The target was the ribosomal processing cysteine protease Prp from Moorella.

Target sequence: MIRVTFWRGRDGELGGFRVTGHAGYGTKGGDIVCAAVSALAQTAVLGLEDQLEGKPQVTISDGDLQCRLPADLSPAGARTARVILRTLEVGLNTIAIDYRPYVQVEYKTLSSET

Starting binder: SNLELLAEFMQAFLEASKNPGKEERLREAFRKIVRRDPELARKLIEAAAKEPELARMYEEVYREVMS

Structure prediction before any mutation:
């Protein structure tokens, strides 16, 4: 199963995401779903890296991709980042609904202390 | 399926953002979504709300298909 977590900041806007789960590890029937989720998530990371003045905080390890927006975005950068993240959210929620139970999307609030 | 359409849409979205004036692939990818799943297309318009030029382009394609 793939677990997608979106983080919301104190303003209710998306501030990052995490995708966990091991795509294609010994599982034939899950490969196309894992591939689609990975393609959407990595495309979103590339879009953020290309379009933003500050670098997103990206961590990639085996079966774990994390991405957080930089703290000091301009108003224009924040708008662009939110369109990218909202587009990703719509796409991943659609996959989760269509391919239940292979993908789960959940939401958490970013801590103001971090 | 929606998987293939969404993957193509995200790639076209990124390409259009990198290459101003190369929006036709994004328009076509969105058009396919409108034909397959108009509710998904409306969610994508809402996702673009903070970029009015992008949202307007999506709305134009939506109307062309649904008219």
């Amino acid at each position: 199963m793939i677990r997608v977590t979106f983080w919301r900041g104190r303003d209710g806007e998306l501030g990052g995401f995490r995708v966990t789960g091991h795509a294609g590890y010994g599982t034939k029937g899950g490969d196309i779903v894992c591939a689609a989720v990975s393609a959407l998530a990595q495309t979103a990371v590339l879009g953020l890296e290309d379009q933003l003045e500050g670098k997103p905080q990206v961590t990639i390890s085996d079966g774990d991709l994390q991405c957080r927006l930089p703290a000091d975005l301009s108003p224009a950068g924040a708008r662009t980042a939110r369109v990218i993240l909202r587009t990703l959210e719509v796409g991943l929620n659609t996959i989760a609904i269509d391919y239940r139970p292979y993908v789960q999307v959940e939401y958490k609030t970013l801590s103001s202390e971090t | 399926s929606n998987l293939e359409l969404l993957a193509e849409f995200m790639q076209a979205f990124l390409e259009a953002s990198k290459n101003p004036g190369k929006e036709e692939r994004l328009r076509e990818a969105f058009r396919k979504i409108v034909r397959r799943d108009p509710e998904l297309a409306r969610k994508l318009i809402e996702a673009a709300a903070k970029e009015p030029e992008l949202a307007r382009m999506y709305e134009e394609v939506y109307r062309e298909v649904m008219s």

All structures and binding outcomes described here were computed, not measured.

## A47L and K50R

Built from the starting design, the A47L/K50R variant was predicted to be the weaker binder. Binder A47, on helix 3, had rested against target R86, and loop residue K50 had formed a salt bridge with target E13. The variant could not be placed reliably, so crowding by the larger leucine was only a possibility.

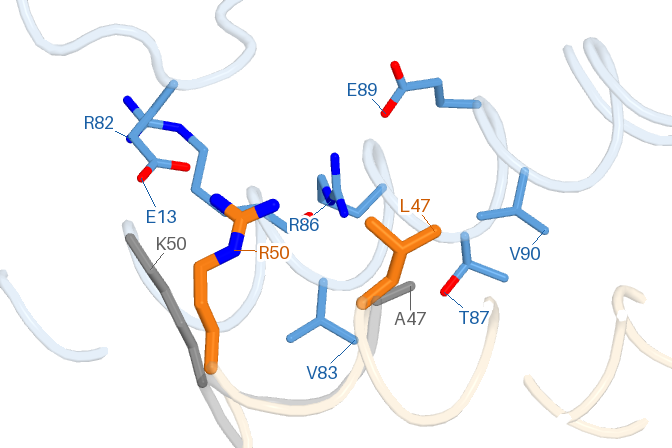
A47L and K50R overlaid on the earlier pose near target E13, R82 and R86, with old side chains gray, new ones orange and target residues blue. Each close-up shows one of several predicted models, with close polar atoms joined by dashes; the discussion ignores those that don't recur across predictions.

## M10L and K18N

The M10L/K18N variant was dropped, with poorer predicted binding. On binder helix 1, M10 had nestled among target L40, T43, A44 and T87, while K18 lay against target D50. Branched leucine may have fitted less well than flexible methionine, but no dependable pose emerged to show it.

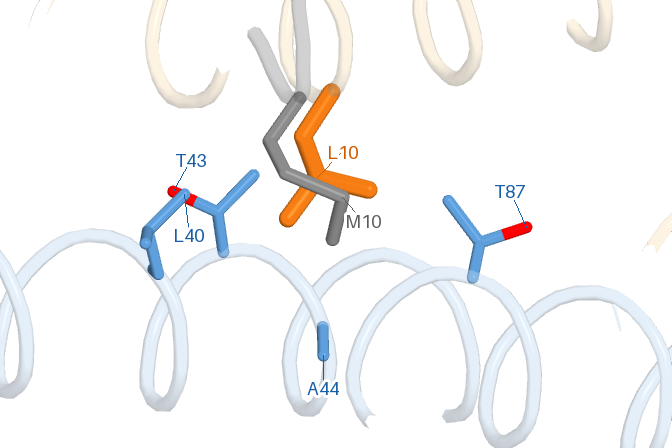
M10L beside target L40, T43, A44 and T87.

## K18N and L44I

Carrying K18N and L44I, the binder was expected to be weaker than the starting design. Its K18 had touched target D50 and its L44 target V90; the new contacts were uncertain. K18N had now appeared in two weaker variants, though never alone.

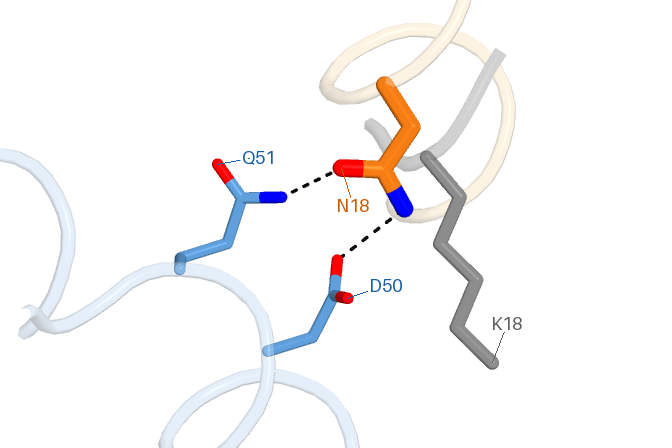
K18N beside target D50 and Q51.

## F9L and A47Y

With F9L and A47Y, computed affinity decreased. Binder F9 had only grazed target T87, whereas A47 sat directly against target R86. Tyrosine may have been too large there, although the variant's placement was too uncertain to tell.

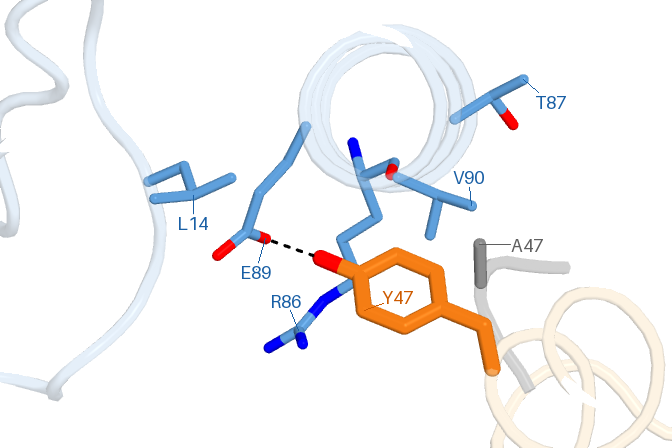
A47Y near target R86, T87, E89 and V90.

## S17L and K43M

Under S17L and K43M, predicted binding was far better, and this variant became the working design. Binder L17 kept serine's contact and backbone hydrogen bond with target Q51 while also reaching target I84. Binder M43 lay on target V90 as lysine had, but without the charge.

Both mutations put nonpolar side chains against nonpolar surface, a plausible source of the gain, though neither was tested alone. Elsewhere, binder L6 gained contact with target I95 and binder F13 with target T87. A salt bridge formed between binder E46 and target R86, while the one between binder K50 and target E13 disappeared.

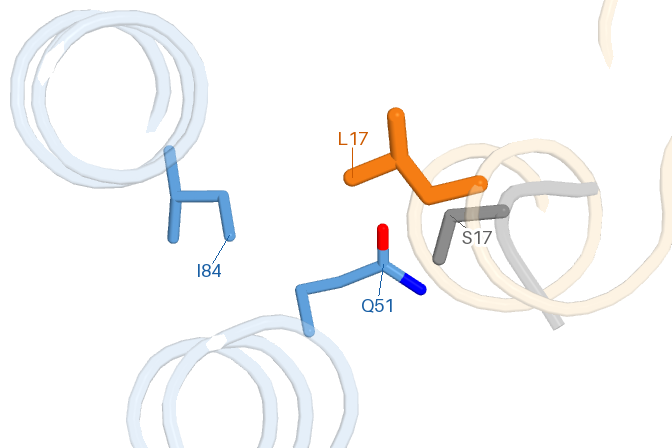
S17L beside target Q51 and I84.

## L40S and M43V

The modelled effect of L40S and M43V was a large reduction in binding relative to the working design. Binder L40 and M43 had covered target T94 and V90, respectively. No trustworthy pose was obtained, but shortening both side chains may have removed much of helix 3's packing.

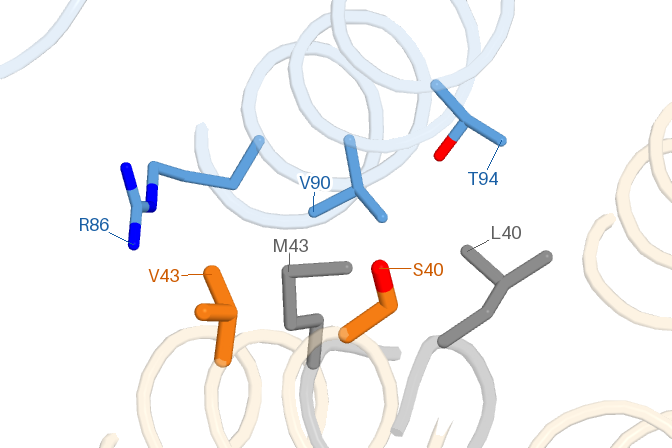
L40S and M43V near target R86, V90 and T94.

## L3I and K50E

The L3I/K50E variant, made from the working design, was predicted to be the stronger binder and replaced it. Binder I3 retained leucine's contacts with target A36, I95 and Y99 but lost target I32. Binder K50 had by then only brushed target R79 and V83; E50 leaned on R79 and formed salt bridges with target R82 and R86.

An acid suits this arginine cluster, which may have outweighed the nearby negative charge of target E13, though L3I could also have contributed. Meanwhile, binder E46 gave up its bridge to target R86, and binder L6 lost contact with target L40.

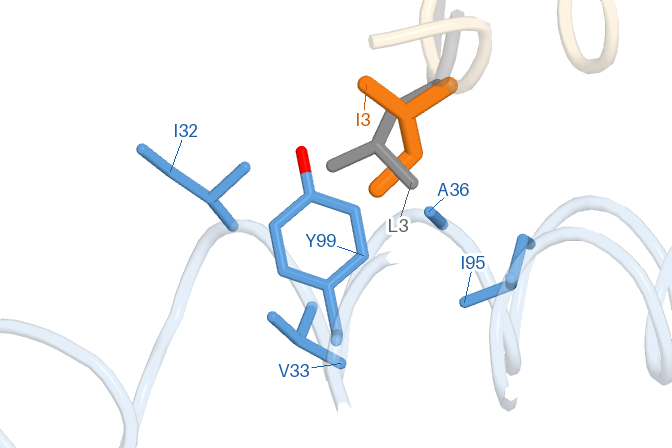
L3I among target I32, A36, I95 and Y99.

## A48M and L54M

The A48M/L54M variant bound worse in the prediction and was set aside. Both original binder residues had skimmed target V83. M48 now packed against it, while M54 found no consistent partner. These contacts did not readily explain the loss.

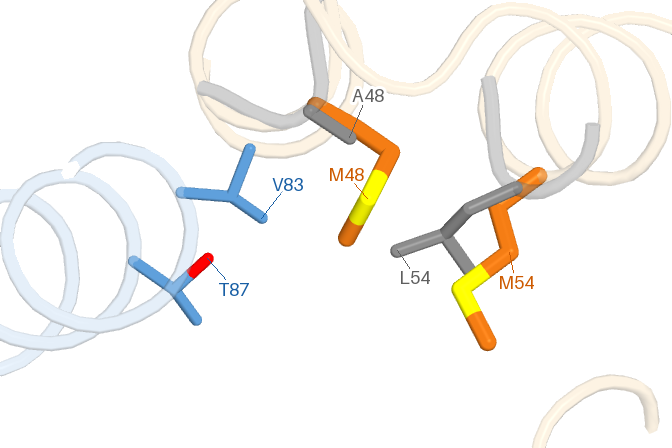
A48M and L54M near target V83 and T87.

## N2Q and L17T

Carrying N2Q and L17T, the binder was expected to be much weaker than the working design. Its residue 2 stayed in marginal contact with target T94 and D98. Binder T17 still touched target Q51, but lost the backbone hydrogen bond to it and the contact with target I84, making L17T the likelier cause.

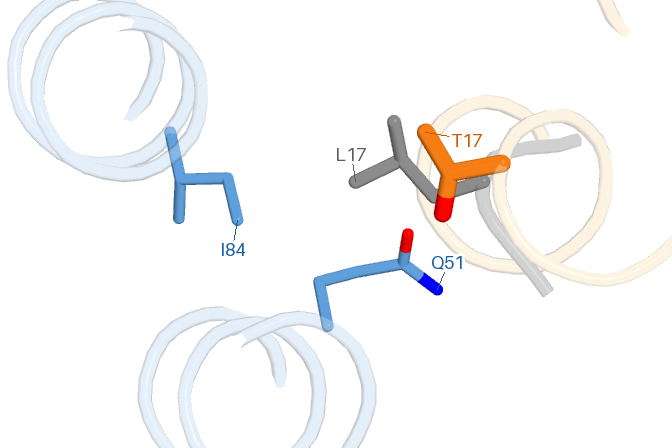
L17T beside target Q51 and I84.

## L17N and E50I

With L17N and E50I, computed affinity fell. Binder N17 hydrogen-bonded to target Q51 but no longer reached target I84. Binder I50 lay against target R79 and R82 without glutamate's salt bridges. Either loss could have mattered. Contacts also shifted along binder helix 1: F13 lost target I84 and T87, which binder L14 and F9 respectively picked up.

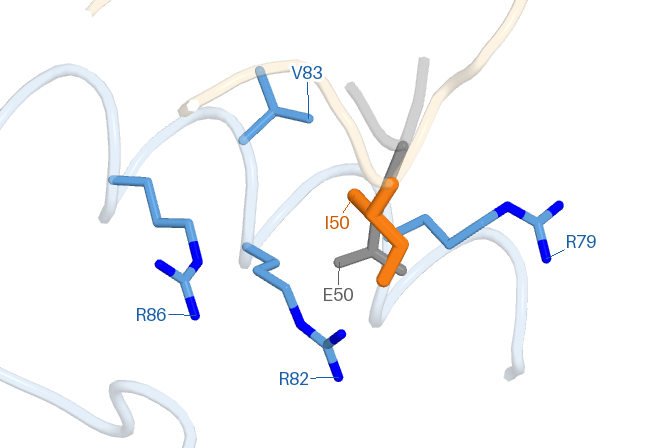
E50I near target R79, R82, V83 and R86.

## M10V and E50M

Under M10V and E50M, predicted binding was far worse. Binder V10 still met target L40 and T43, whereas M50 merely rested on target R82. Losing the salt bridges was the more visible explanation, although valine is also smaller and less suited to a helix than methionine.

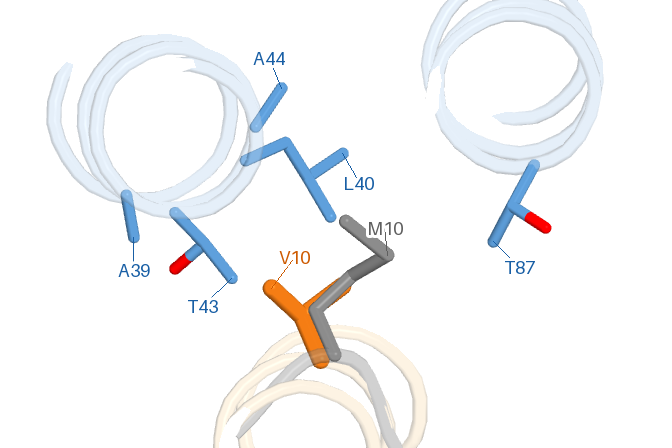
M10V beside target L40, T43, A44 and T87.

## L40Q and E50W

The effect of L40Q and E50W was a steep drop in modelled binding. Binder Q40 stayed against target T94 and added a hydrogen bond, while W50 lay on target R79 and R82. Neither apparently made up for the missing salt bridges. Binder I3 also lost target I95, and binder L14 lost target T43.

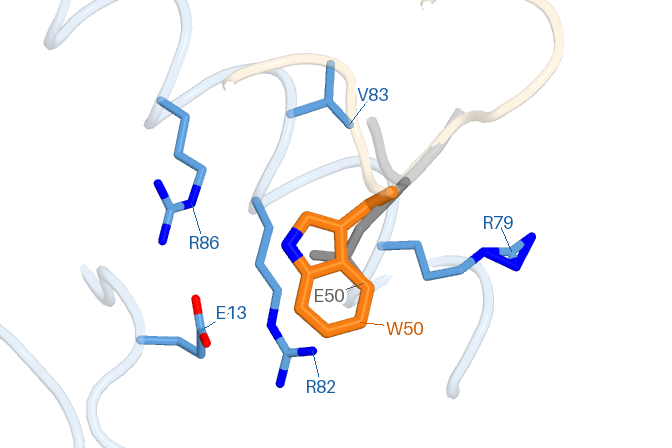
E50W near target E13, R79, R82 and R86.

## M43F and A47Y

Built from the working design, the M43F/A47Y variant was predicted to be by far the weaker binder. Binder M43 had contacted target V90, and A47 target R86. Two aromatic rings may have overfilled the space between the helices, but no reliable pose was available to check.

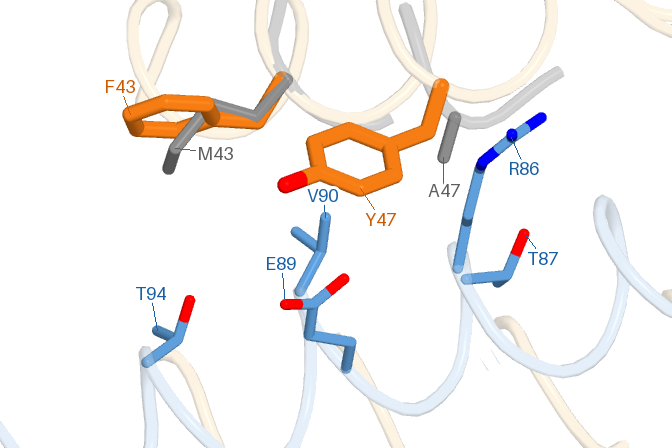
A47Y and M43F overlaid on the earlier pose near target R86, V90 and T94.

## M43E and A47F

The M43E/A47F variant was discarded, with much poorer predicted binding. Its position on the target was unresolved. In the previous arrangement, it would have put a charge beside nonpolar target V90 and a bulky ring against target R86, both plausibly unfavorable.

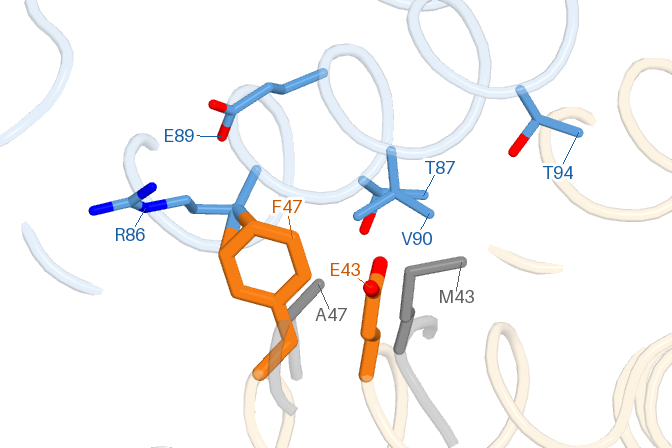
A47F and M43E near target R86, E89 and V90.

## I3L and E50F

Carrying I3L and E50F, the binder was expected to be far weaker. Restoring its L3 recovered the contact with target I32, and F50 touched target R82 and R86 without pairing with their charges. Since leucine had served in earlier working designs, suspicion fell mainly on E50F.

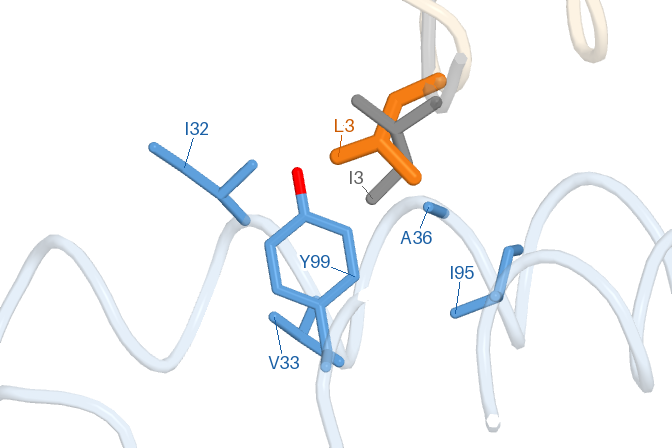
I3L among target I32, A36, I95 and Y99.

## L17N and E50L

With L17N and E50L, computed affinity decreased sharply. Binder N17 again hydrogen-bonded to target Q51 and missed target I84, L50 contacted only target R82, and binder F13 lost target T87. Nonpolar packing and charge pairing had again been given up together, which probably accounted for the decline.

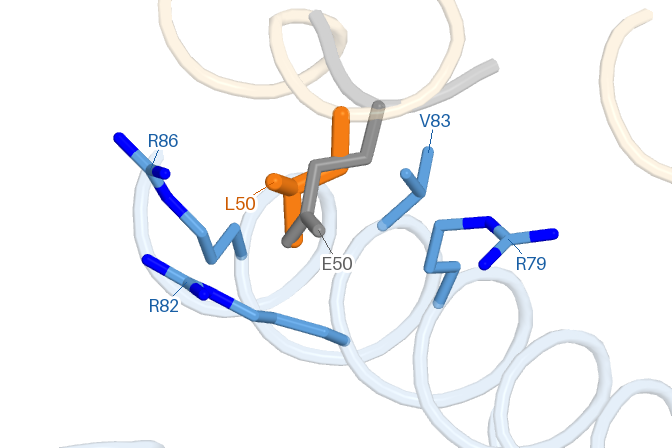
E50L near target R79, R82, V83 and R86.

## A47L and E51D

Under A47L and E51D, predicted binding was much worse. Binder A47 had sat against target R86, while E51 hydrogen-bonded to target T80 and touched target V83. Leucine may have been too bulky or aspartate too short; the model gave no firm placement to distinguish them.

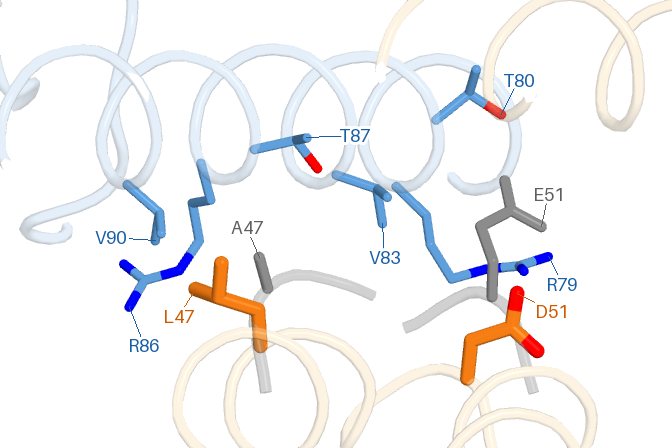
A47L and E51D near target T80, V83 and R86.

## F13Y and A48S

The predicted effect of F13Y and A48S was roughly neutral, and the working design was retained. Binder Y13 kept phenylalanine's contacts with target I84 and T87 but lost target V83. Binder S48, like alanine, made only glancing contact. These modest mutations seemed tolerated together.

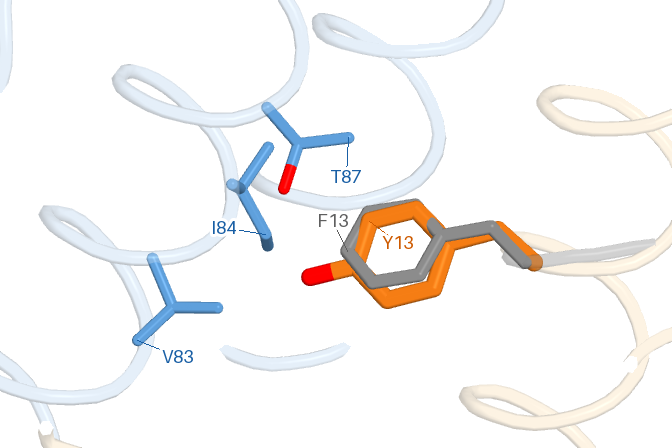
F13Y beside target V83, I84 and T87.

## The resulting design

The best design overall carried L3I, S17L, K43M and K50E, and was predicted to bind far better than the starting one.

Final binder: SNIELLAEFMQAFLEALKNPGKEERLREAFRKIVRRDPELARMLIEAAAEEPELARMYEEVYREVMS

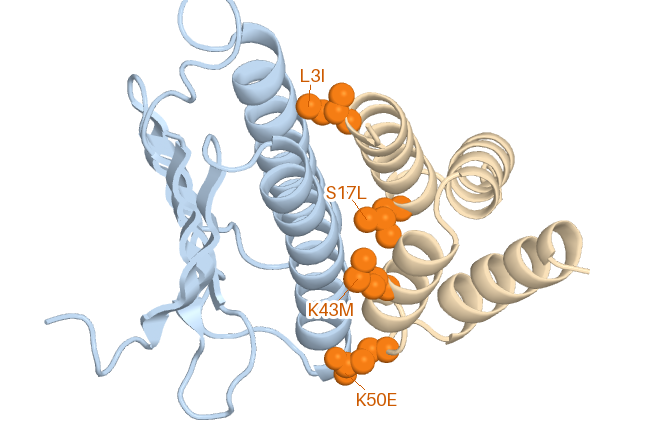
The whole final complex, with the target pale blue, the binder pale orange and the mutated side chains as orange spheres.

## What this target wants

The predictions favored a largely nonpolar face across two binder helices. On helix 1, I3 and L6 covered the area around target I95, M10 and L14 met target T43, and an aromatic ring at 13 lay on target I84 and T87. Leucine at binder position 17 reached target I84, which serine, threonine and asparagine did not. On helix 3, the favored arrangement was L40 against target T94, M43 and L44 against target V90, and a small alanine at 47 against target R86.

In the following binder loop, the predictions favored glutamates: E50 paired with target R82 and R86, and E51 hydrogen-bonded to target T80. They argued against hydrophobic residues at binder position 50, bulk at 47, and polar residues at 17 or 40. Because every variant carried two mutations, these preferences remained inferences, best supported where they recurred, at 17, 47 and 50.